The target is a thioredoxin-dependent peroxiredoxin from the bacterium Kineococcus, and the sequence shown may be only one domain of it. Peroxiredoxins are enzymes that break down peroxides. The binder is a nanobody, a single antibody domain that meets its target mainly through three loops, CDR1, CDR2 and CDR3. Every structure here is a computed model, and every outcome is a predicted change in binding; nothing was measured in a laboratory. Residues in both chains are numbered sequentially from the first one shown.

Target sequence: MRELGRHAHDHAQERAPLNLEVGDGFPVPDTVLADQHGDRLALRELWEQGPVLLVCVPAAFSTHCTAELGALAFEIDRFDDAGVQLAALSCDPVPALRAWGEDRVYPFPLLSDFWPHGQVSRALGAFDAELGVAQRLSLLVADGVVRWTLRGQAGAPRSLKAHLAALEV

Starting nanobody sequence: QVQLVESGGALVQPGGSLRLSCAASGFTLRFRRARWYRQAPGKEREWVAGMEPYSGRTSYEDSVKGRFTISRDDARNTVYLQMNSLKPEDTAVYYCNVKRYGDYWGQGTQVTVSS

Computed backbone of the complex, before any changes:
Amino acid sequence: MRELGRHAHDHAQERAPLNLEVGDGFPVPDTVLADQHGDRLALRELWEQGPVLLVCVPAAFSTHCTAELGALAFEIDRFDDAGVQLAALSCDPVPALRAWGEDRVYPFPLLSDFWPHGQVSRALGAFDAELGVAQRLSLLVADGVVRWTLRGQAGAPRSLKAHLAALEV
Amino acid sequence: QVQLVESGGALVQPGGSLRLSCAASGFTLRFRRARWYRQAPGKEREWVAGMEPYSGRTSYEDSVKGRFTISRDDARNTVYLQMNSLKPEDTAVYYCNVKRYGDYWGQGTQVTVSS
Repeated sequence: MRELGRHAHDHAQERAPLNLEVGDGFPVPDTVLADQHGDRLALRELWEQGPVLLVCVPAAFSTHCTAELGALAFEIDRFDDAGVQLAALSCDPVPALRAWGEDRVYPFPLLSDFWPHGQVSRALGAFDAELGVAQRLSLLVADGVVRWTLRGQAGAPRSLKAHLAALEV
Repeated sequence: QVQLVESGGALVQPGGSLRLSCAASGFTLRFRRARWYRQAPGKEREWVAGMEPYSGRTSYEDSVKGRFTISRDDARNTVYLQMNSLKPEDTAVYYCNVKRYGDYWGQGTQVTVSS
């Protein structure tokens, strides 16, 4: 009985995913990531140019991720008119993002959070440790901090209408 | 502090070439969609060419495809429009455009194609 008690306090807390509450004012890490072309981008460089809607997605080529990014690409002029940049983030490696970006020709960067695996996703509370992918979380970032978020529901893409709400912030 | 300055407009003969420049200051042009528009006398401003942020993927209005080329020099923070095989129909004031907390336009540069 005592040997079993030694492990009891460890199960739930150590194995539970981090429960970061990302909301208004949450700091965004200034991390250098590769885009789909292998070019290095510091996240600071993006938000120093104006607000960025950072769209975290679980996997390149998935039906839901492709639908989400396709809708954003189709309405890119609405984001441009508001001065809001778009960027996607996933834990896929650069070659996968390159193939996906060439197939769909997205008009925004696809940033790789592959190595260290999920580094930015983990810092934003957007990493699914059981699946090893980014969660469906969208963040509006201005001046290095979060101003607005959209969390996806399981099994459904985030809608364009829901994303357009970021432009009203 | 955001400023776009076009230059390079001139009078040229049909079949001639020109290169327009748009120098940007107050922001990093690579991170924004750059566009060229033109406005002929008595007509509405029309889109001519665009360049996507980061990748620099280009797109063109059908009437200029194969004749015009948009390009970007990130070190000089400048976008260009190379115009070849110019026609009288290309006569217009040419504007560059970016969006950043609103719409930013240059002052325009006049291109005149006439014999």

The target's site has two characters. One part is acidic, with D77, D80 and D81 on or near a helix and D35 and D39 on strands nearby. The other is a loop running V105, Y106, P107, F108, P109, which offers mostly nonpolar and aromatic surface. Between them lie Q49, G50 and G83, where exposed backbone can accept or donate hydrogen bonds. In the starting model, CDR1 brings a cluster of arginines to the acidic part: R30 pairs with D39, R33 with D80, and R35 with D77 and D80. CDR2 lies by the proline-rich loop, and CDR3 reaches D81 through K99 and the Q49 region through R100 and Y101. This starting nanobody is the first reference.

The first design carries P53V in CDR2. In the reference, P53 makes only slight contact with the target's P107. The design is predicted to bind worse, so the reference stays. The model gives no dependable placement for V53, and the slight contact of the old proline does not explain the loss.

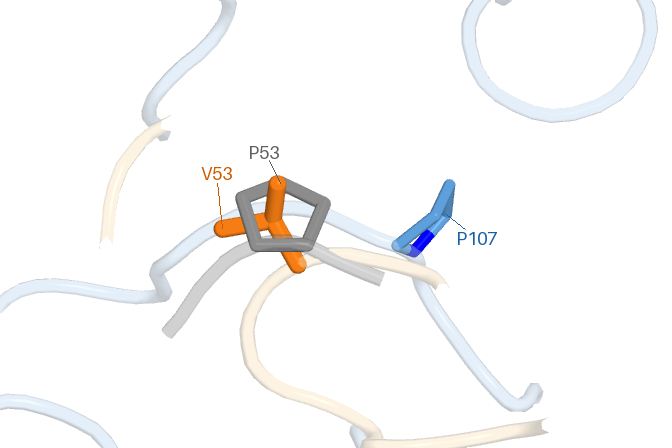
Close-up of P53V, with the old side chain in gray, the new one in orange and the target's P107 in blue. Each close-up shows one of several predicted models, with close polar atoms joined by dashes; a bond that most other predictions lack is treated as absent in the text.

R35W changes a CDR1 residue whose positive side chain forms salt bridges with D77 and D80 of the target. With tryptophan there, the design scores below the reference, which is kept. No reliable position for W35 emerges from the model. A likely reason is charge: tryptophan is large and aromatic but neutral, so it cannot replace arginine's pairing with two aspartates.

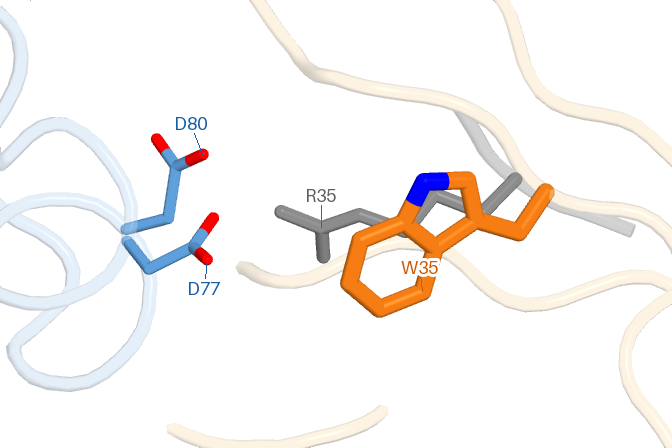
Close-up of R35W beside the target's D77 and D80.

T28S shortens a side chain at the start of CDR1. T28 meets the target's Q49 in three ways: a hydrogen bond from its backbone, another from its side chain, and direct packing. The predicted effect is close to nil, and the reference is unchanged. S28 keeps the backbone hydrogen bond but not the side-chain one, and R100 no longer packs against Q49. The small change in size and polarity probably accounts for the small effect.

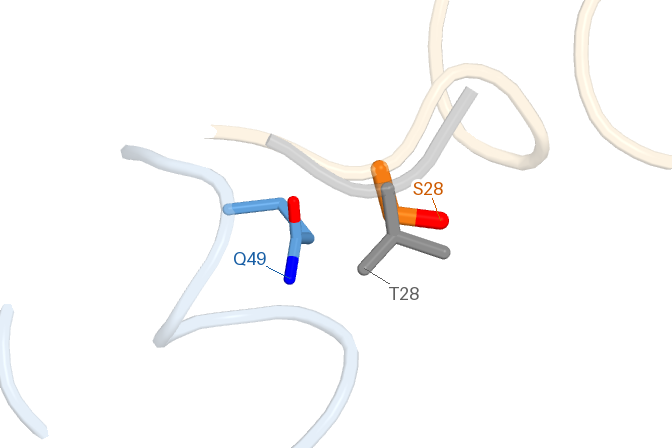
Close-up of T28S beside the target's Q49.

R100M acts in CDR3. The arginine's side chain hydrogen-bonds to the backbone of the target's E48 and Q49 and also packs against Q49. With methionine, the modelled interface improves, and this design becomes the new reference. M100 itself has only light contact with Q49, A82 and G83. Elsewhere, R35 now pairs with D81 instead of D80, and P53 comes to rest against D80, while T28 loses its side-chain hydrogen bond to Q49. The contacts do not clearly explain the gain, since the methionine makes fewer direct interactions than the arginine did.

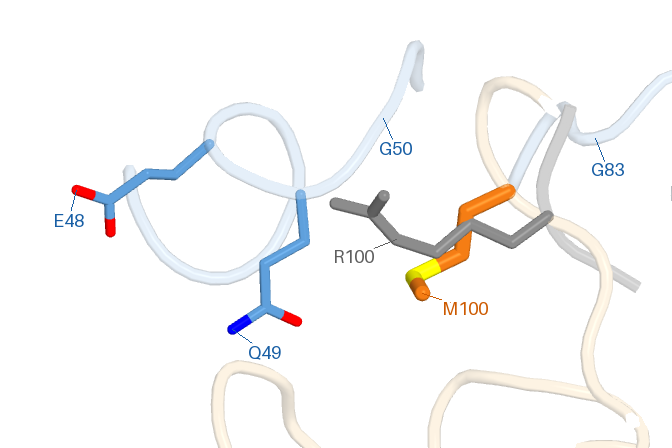
Close-up of R100M beside the target's E48, Q49, G50 and G83.

In R32N, asparagine takes the place of a CDR1 arginine. In the current reference, the side chain of R32 hydrogen-bonds to the backbone of G83 and packs against Q85, both on the target. The substitution is predicted to weaken binding by a large margin, and R32 is retained. N32 has no trustworthy placement. Asparagine is polar but much shorter and uncharged, so it may be unable to span the same distance as arginine.

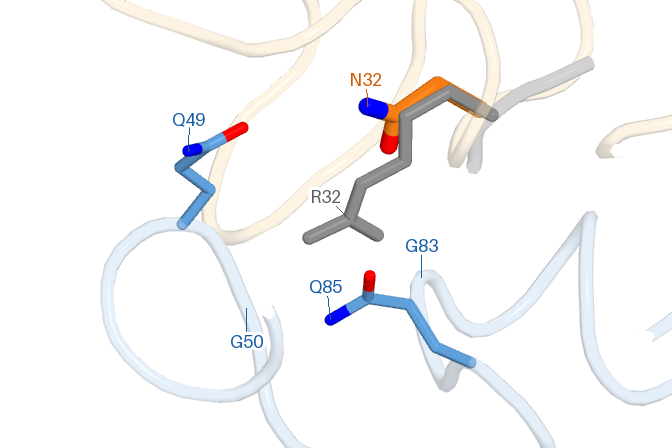
Close-up of R32N beside the target's Q49, G50, G83 and Q85.

P53E puts a negative charge in CDR2, where the reference proline now packs against the target's D80. The design scores far below the reference, which carries on unchanged. The model does not settle E53 in a dependable position. Here the chemistry suggests a reason: glutamate and aspartate are both negative, and would be expected to repel each other.

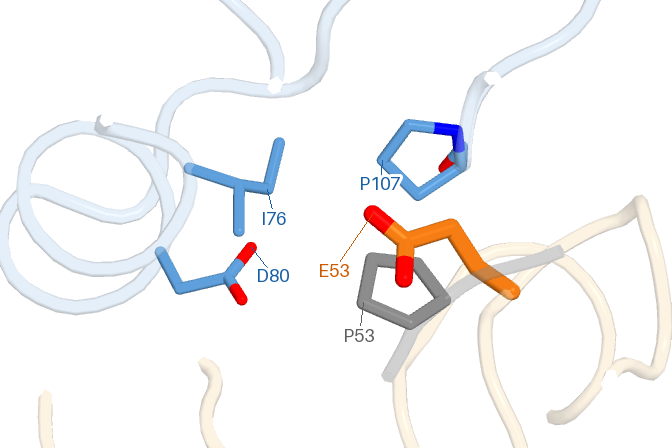
Close-up of P53E beside the target's I76, D80 and P107.

R33K exchanges one positive residue for another in the middle of CDR1. R33 forms salt bridges with D77 and D80 of the target and also packs against D80. The design is predicted to bind far better, and it becomes the reference. K33 keeps the salt bridge with D77 and the packing on D80, but not the salt bridge with D80; K99 also gives up a hydrogen bond to the backbone of D81. Lysine preserves the positive charge this acidic patch suits, but the listed contacts do not show why it should outdo arginine by so much.

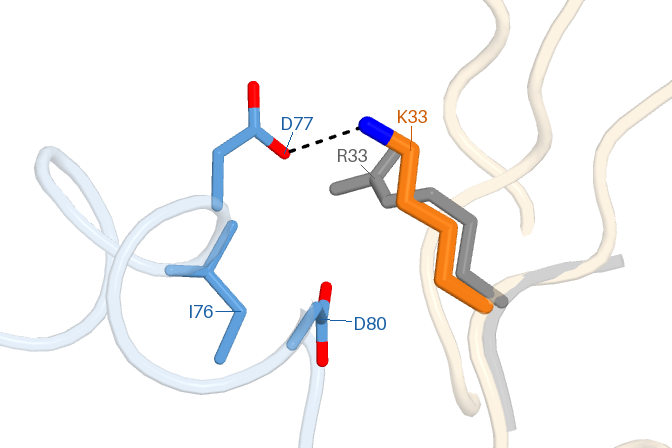
Close-up of R33K beside the target's I76, D77 and D80.

P53V now appears in this new setting, where P53 packs against D80 of the target. Again the modelled interface deteriorates, and the proline stays. V53 has no lasting contact with the target. Around it, the binder's E52 leaves P107 and moves near D77 and D80, Y54 also loses its packing on P107 while gaining a hydrogen bond to Q36, and R32 loses its contact with Q85. Part of the loss may come from E52, whose negative charge now lies close to two others.

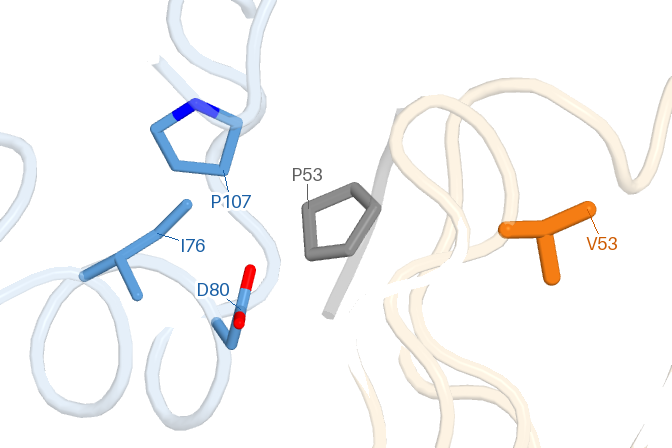
Close-up of P53V in the updated reference, beside the target's I76, D80 and P107.

T28L places a larger, nonpolar side chain at the start of CDR1. In this reference, T28 only grazes the target's E45. The design is predicted to bind worse and is not carried forward. This happens even though L28 gains a backbone hydrogen bond to Q49 and packs against it. The losses lie elsewhere: P53 leaves D80, R57 drops its hydrogen bond to the backbone of V105, and Y101 drops one to the backbone of W47. Leucine's bulk may disturb the neighbouring contacts more than its own new ones repay.

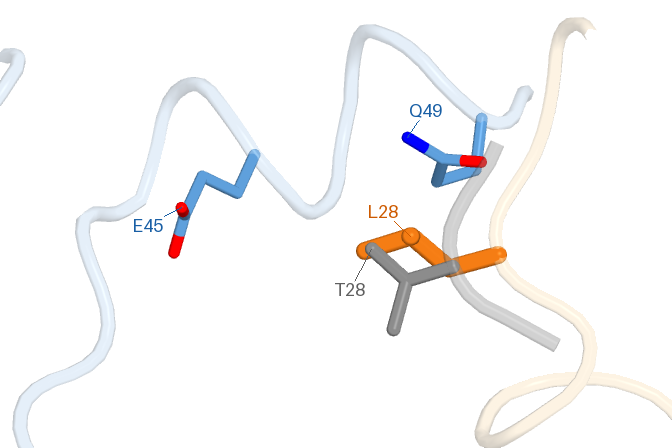
Close-up of T28L beside the target's E45 and Q49.

S55N enlarges a polar residue in CDR2. S55 packs against P107 in the target's loop. The result is a near tie with the reference, which is kept. N55 adds a side-chain hydrogen bond to the backbone of V105 and touches both Y106 and P107, but R57 loses its own hydrogen bond to the V105 backbone. One polar contact seems to have replaced another, which would fit the flat outcome.

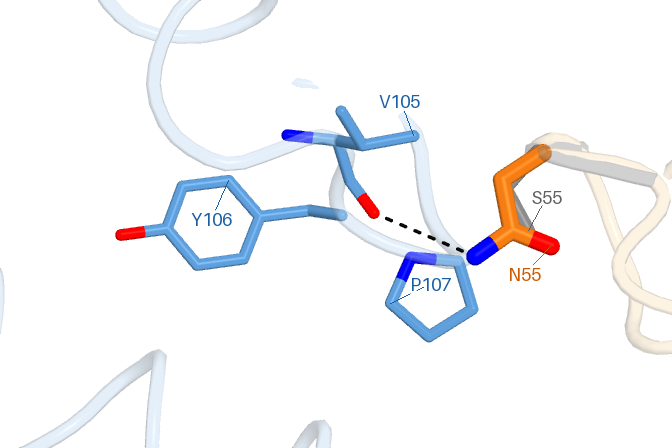
Close-up of S55N beside the target's V105, Y106 and P107.

F31H swaps one ring for another in CDR1, where F31 packs against the target's L41. The design scores below the reference, so the phenylalanine remains. H31 still rests on L41, and K99 gains a hydrogen bond to the backbone of D81, but P53 loses its contact with D80. Histidine's ring is more polar than phenylalanine's, so it is probably a poorer partner for a nonpolar leucine.

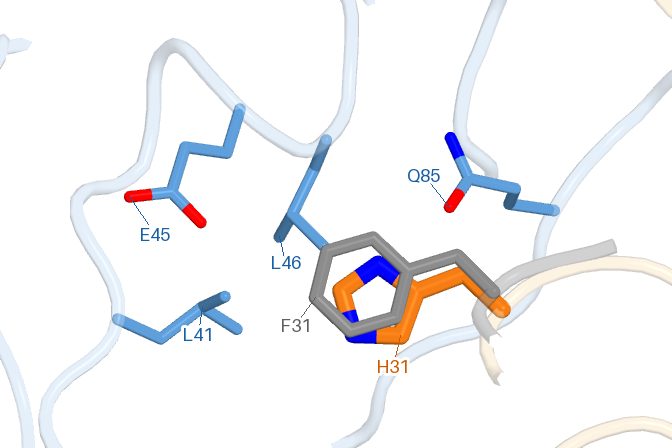
Close-up of F31H beside the target's L41, E45, L46 and Q85.

Y101G removes an entire side chain from CDR3. Y101 is well connected in the reference: its side chain hydrogen-bonds to the backbone of W47 and D143, its backbone pairs with that of Q49, and it packs against Q49, G50, P51 and A142, all on the target. Even so, the substitution is predicted to strengthen binding, and the design becomes the reference. G101 now forms a backbone-to-backbone hydrogen bond with D81. T28 regains both its hydrogen bonds to Q49, and R32 gains one to the backbone of Q49, while K33 no longer packs against D80. The smaller residue may let CDR3 sit differently, though a count of contacts alone would not have foretold the gain.

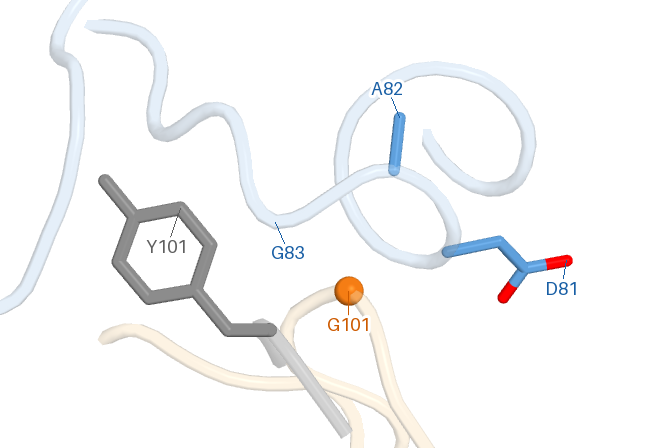
Close-up of Y101G beside the target's D81, A82 and G83, with the old binder laid onto the new pose.

G101V returns a side chain to that position, this time a branched nonpolar one. The reference glycine holds a backbone-to-backbone hydrogen bond with D81 of the target. With valine, the predicted effect is negative, and glycine is kept. V101 has no steady contact with the target, and the hydrogen bond to D81 is gone. K33 does pack against D80 again, and R35 regains a salt bridge with it, but P53 moves off. Valine's added bulk is a plausible cause.

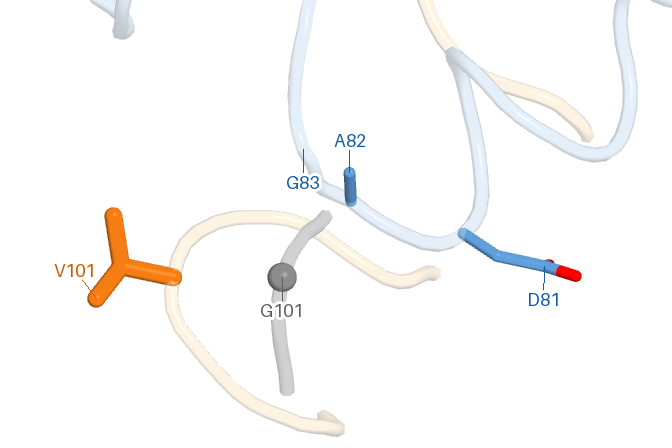
Close-up of G101V beside the target's D81, A82 and G83.

P53T brings a small polar residue into CDR2, where P53 packs against the target's I76 and D80. The design is predicted to bind far worse, and the proline is retained. T53 turns to the loop instead, its side chain hydrogen-bonding to the backbone of P107. Meanwhile R32 loses its hydrogen bond to the backbone of G83, and K33 loses both its packing on D77 and its backbone hydrogen bond to D80. The new polar contact apparently does not make up for the lost packing and the changes in CDR1.

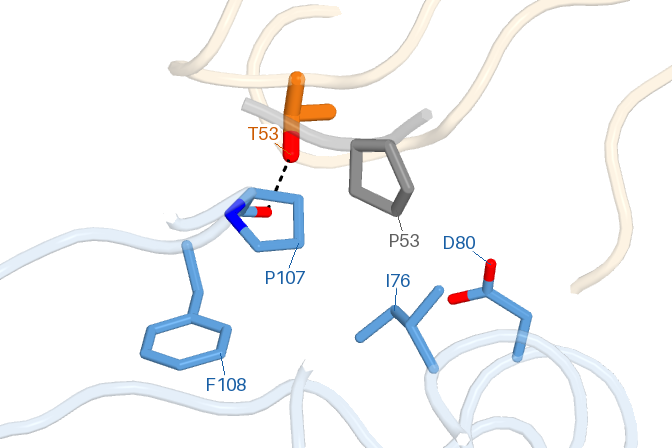
Close-up of P53T beside the target's I76, D80, P107 and F108.

M100N puts a shorter, polar side chain in CDR3, at a position where M100 lightly touches D80, D81 and G83 of the target. This design scores below the reference, and methionine stays. N100 makes only slight contact with Q49. R35 gains a salt bridge with D80, but P53 leaves that residue and G101 loses its backbone hydrogen bond to D81. Methionine has now come out ahead of both arginine and asparagine, which hints that a less polar side chain suits this spot.

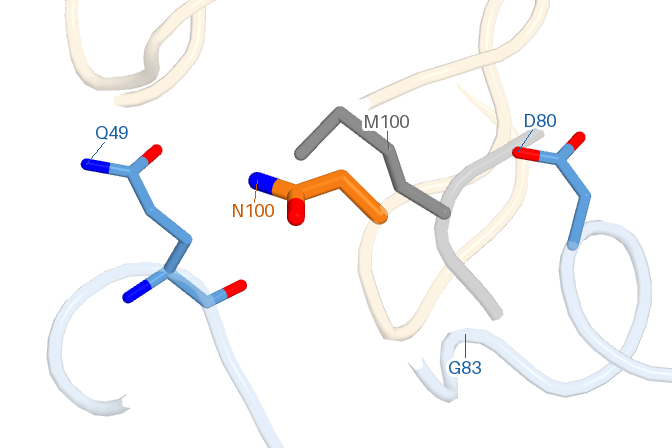
Close-up of M100N beside the target's Q49, D80 and G83.

T28A trims the CDR1 threonine to a single methyl group. In the reference, T28 hydrogen-bonds to the target's Q49 through both its backbone and its side chain. The two designs are predicted to bind about equally well, and the reference is left as it is. A28 keeps the backbone hydrogen bond, and R57 gains one to the backbone of V105. The threonine's side-chain hydrogen bond therefore seems to add little.

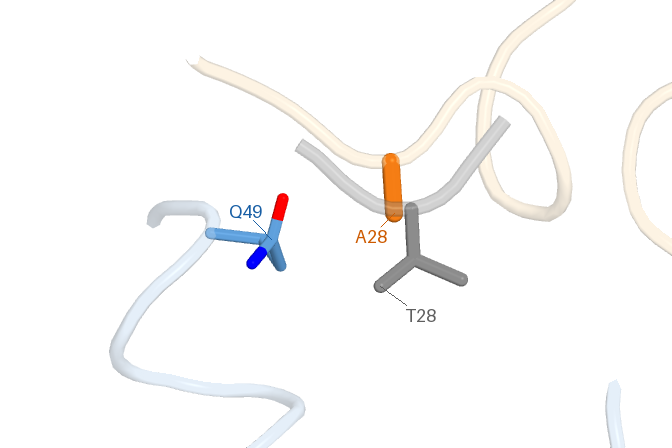
Close-up of T28A beside the target's Q49.

Y54N removes an aromatic ring from CDR2. Y54 hydrogen-bonds to D35 of the target and packs against H37, P107, F108 and P109. Binding is predicted to weaken greatly, and tyrosine is kept. N54 still touches F108 and P109 but loses D35, H37 and P107. New salt bridges from R35 to D80 and from K99 to D81 do not rescue the design. Asparagine is probably too small, and lacks the aromatic surface, to cover this loop as tyrosine does.

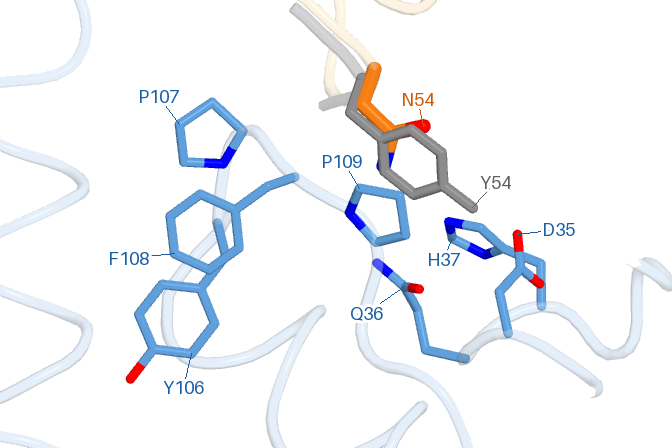
Close-up of Y54N beside the target's D35, Q36, H37, Y106, P107, F108 and P109.

The best design overall is therefore the one carrying R100M/R33K/Y101G, and it is predicted to bind far better than the starting nanobody.

Final nanobody sequence: QVQLVESGGALVQPGGSLRLSCAASGFTLRFRKARWYRQAPGKEREWVAGMEPYSGRTSYEDSVKGRFTISRDDARNTVYLQMNSLKPEDTAVYYCNVKMGGDYWGQGTQVTVSS

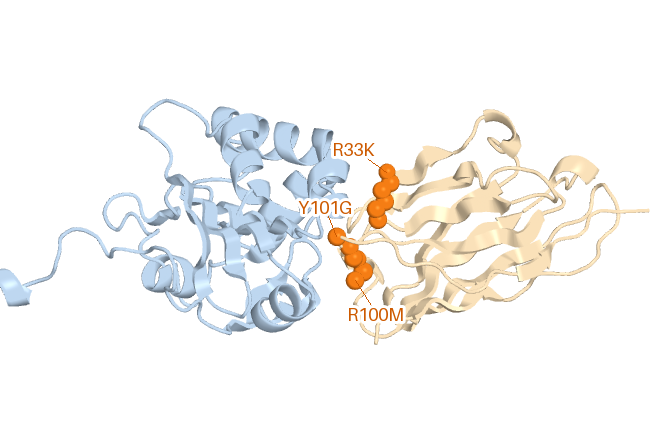
The whole final complex, with the target in pale blue, the binder in pale orange and the side chains that differ from the start as orange spheres.

For this target, the predictions favor a positively charged CDR1 facing the acidic patch. Position 33 does best with lysine, which pairs with D77, and position 35 with arginine, which pairs with D81 in the final model; the neutral tryptophan tried there fared worse. R32 also appears important, as its side chain reaches the backbone of Q49 and G83 and packs against Q85, and the shorter asparagine was a costly exchange.

The loop from V105 to P109 favors a broad aromatic residue, and Y54 fills that role while also hydrogen-bonding to D35. Next to it, position 53 favors proline, which rests on I76 and D80. Valine, threonine and glutamate all scored lower, glutamate and threonine by the most, so neither a nonpolar character nor a new hydrogen bond is enough by itself, and a negative charge is best avoided. At position 31, phenylalanine is preferred to histidine against nonpolar leucines.

Other positions reward restraint. Position 28 tolerates threonine, serine or alanine, but the bulkier leucine is disfavored. Position 55 accepts serine or asparagine about equally. In CDR3, position 101 favors glycine over both tyrosine and valine, and position 100 favors methionine over arginine and asparagine, though the contacts give only a partial account of either preference. R30, which pairs with D39, and K99, which lies against D81, fit the same pattern of charge, but neither was substituted, so their importance remains an inference.

The broader lesson is that adding contacts is not the same as improving a design. L28 gained contacts and scored worse, while G101 gave up many and scored better. What the predictions favor here is positive charge against the aspartates, an aromatic ring over the proline-rich loop, and small or unobtrusive residues where bulk might disturb the rest.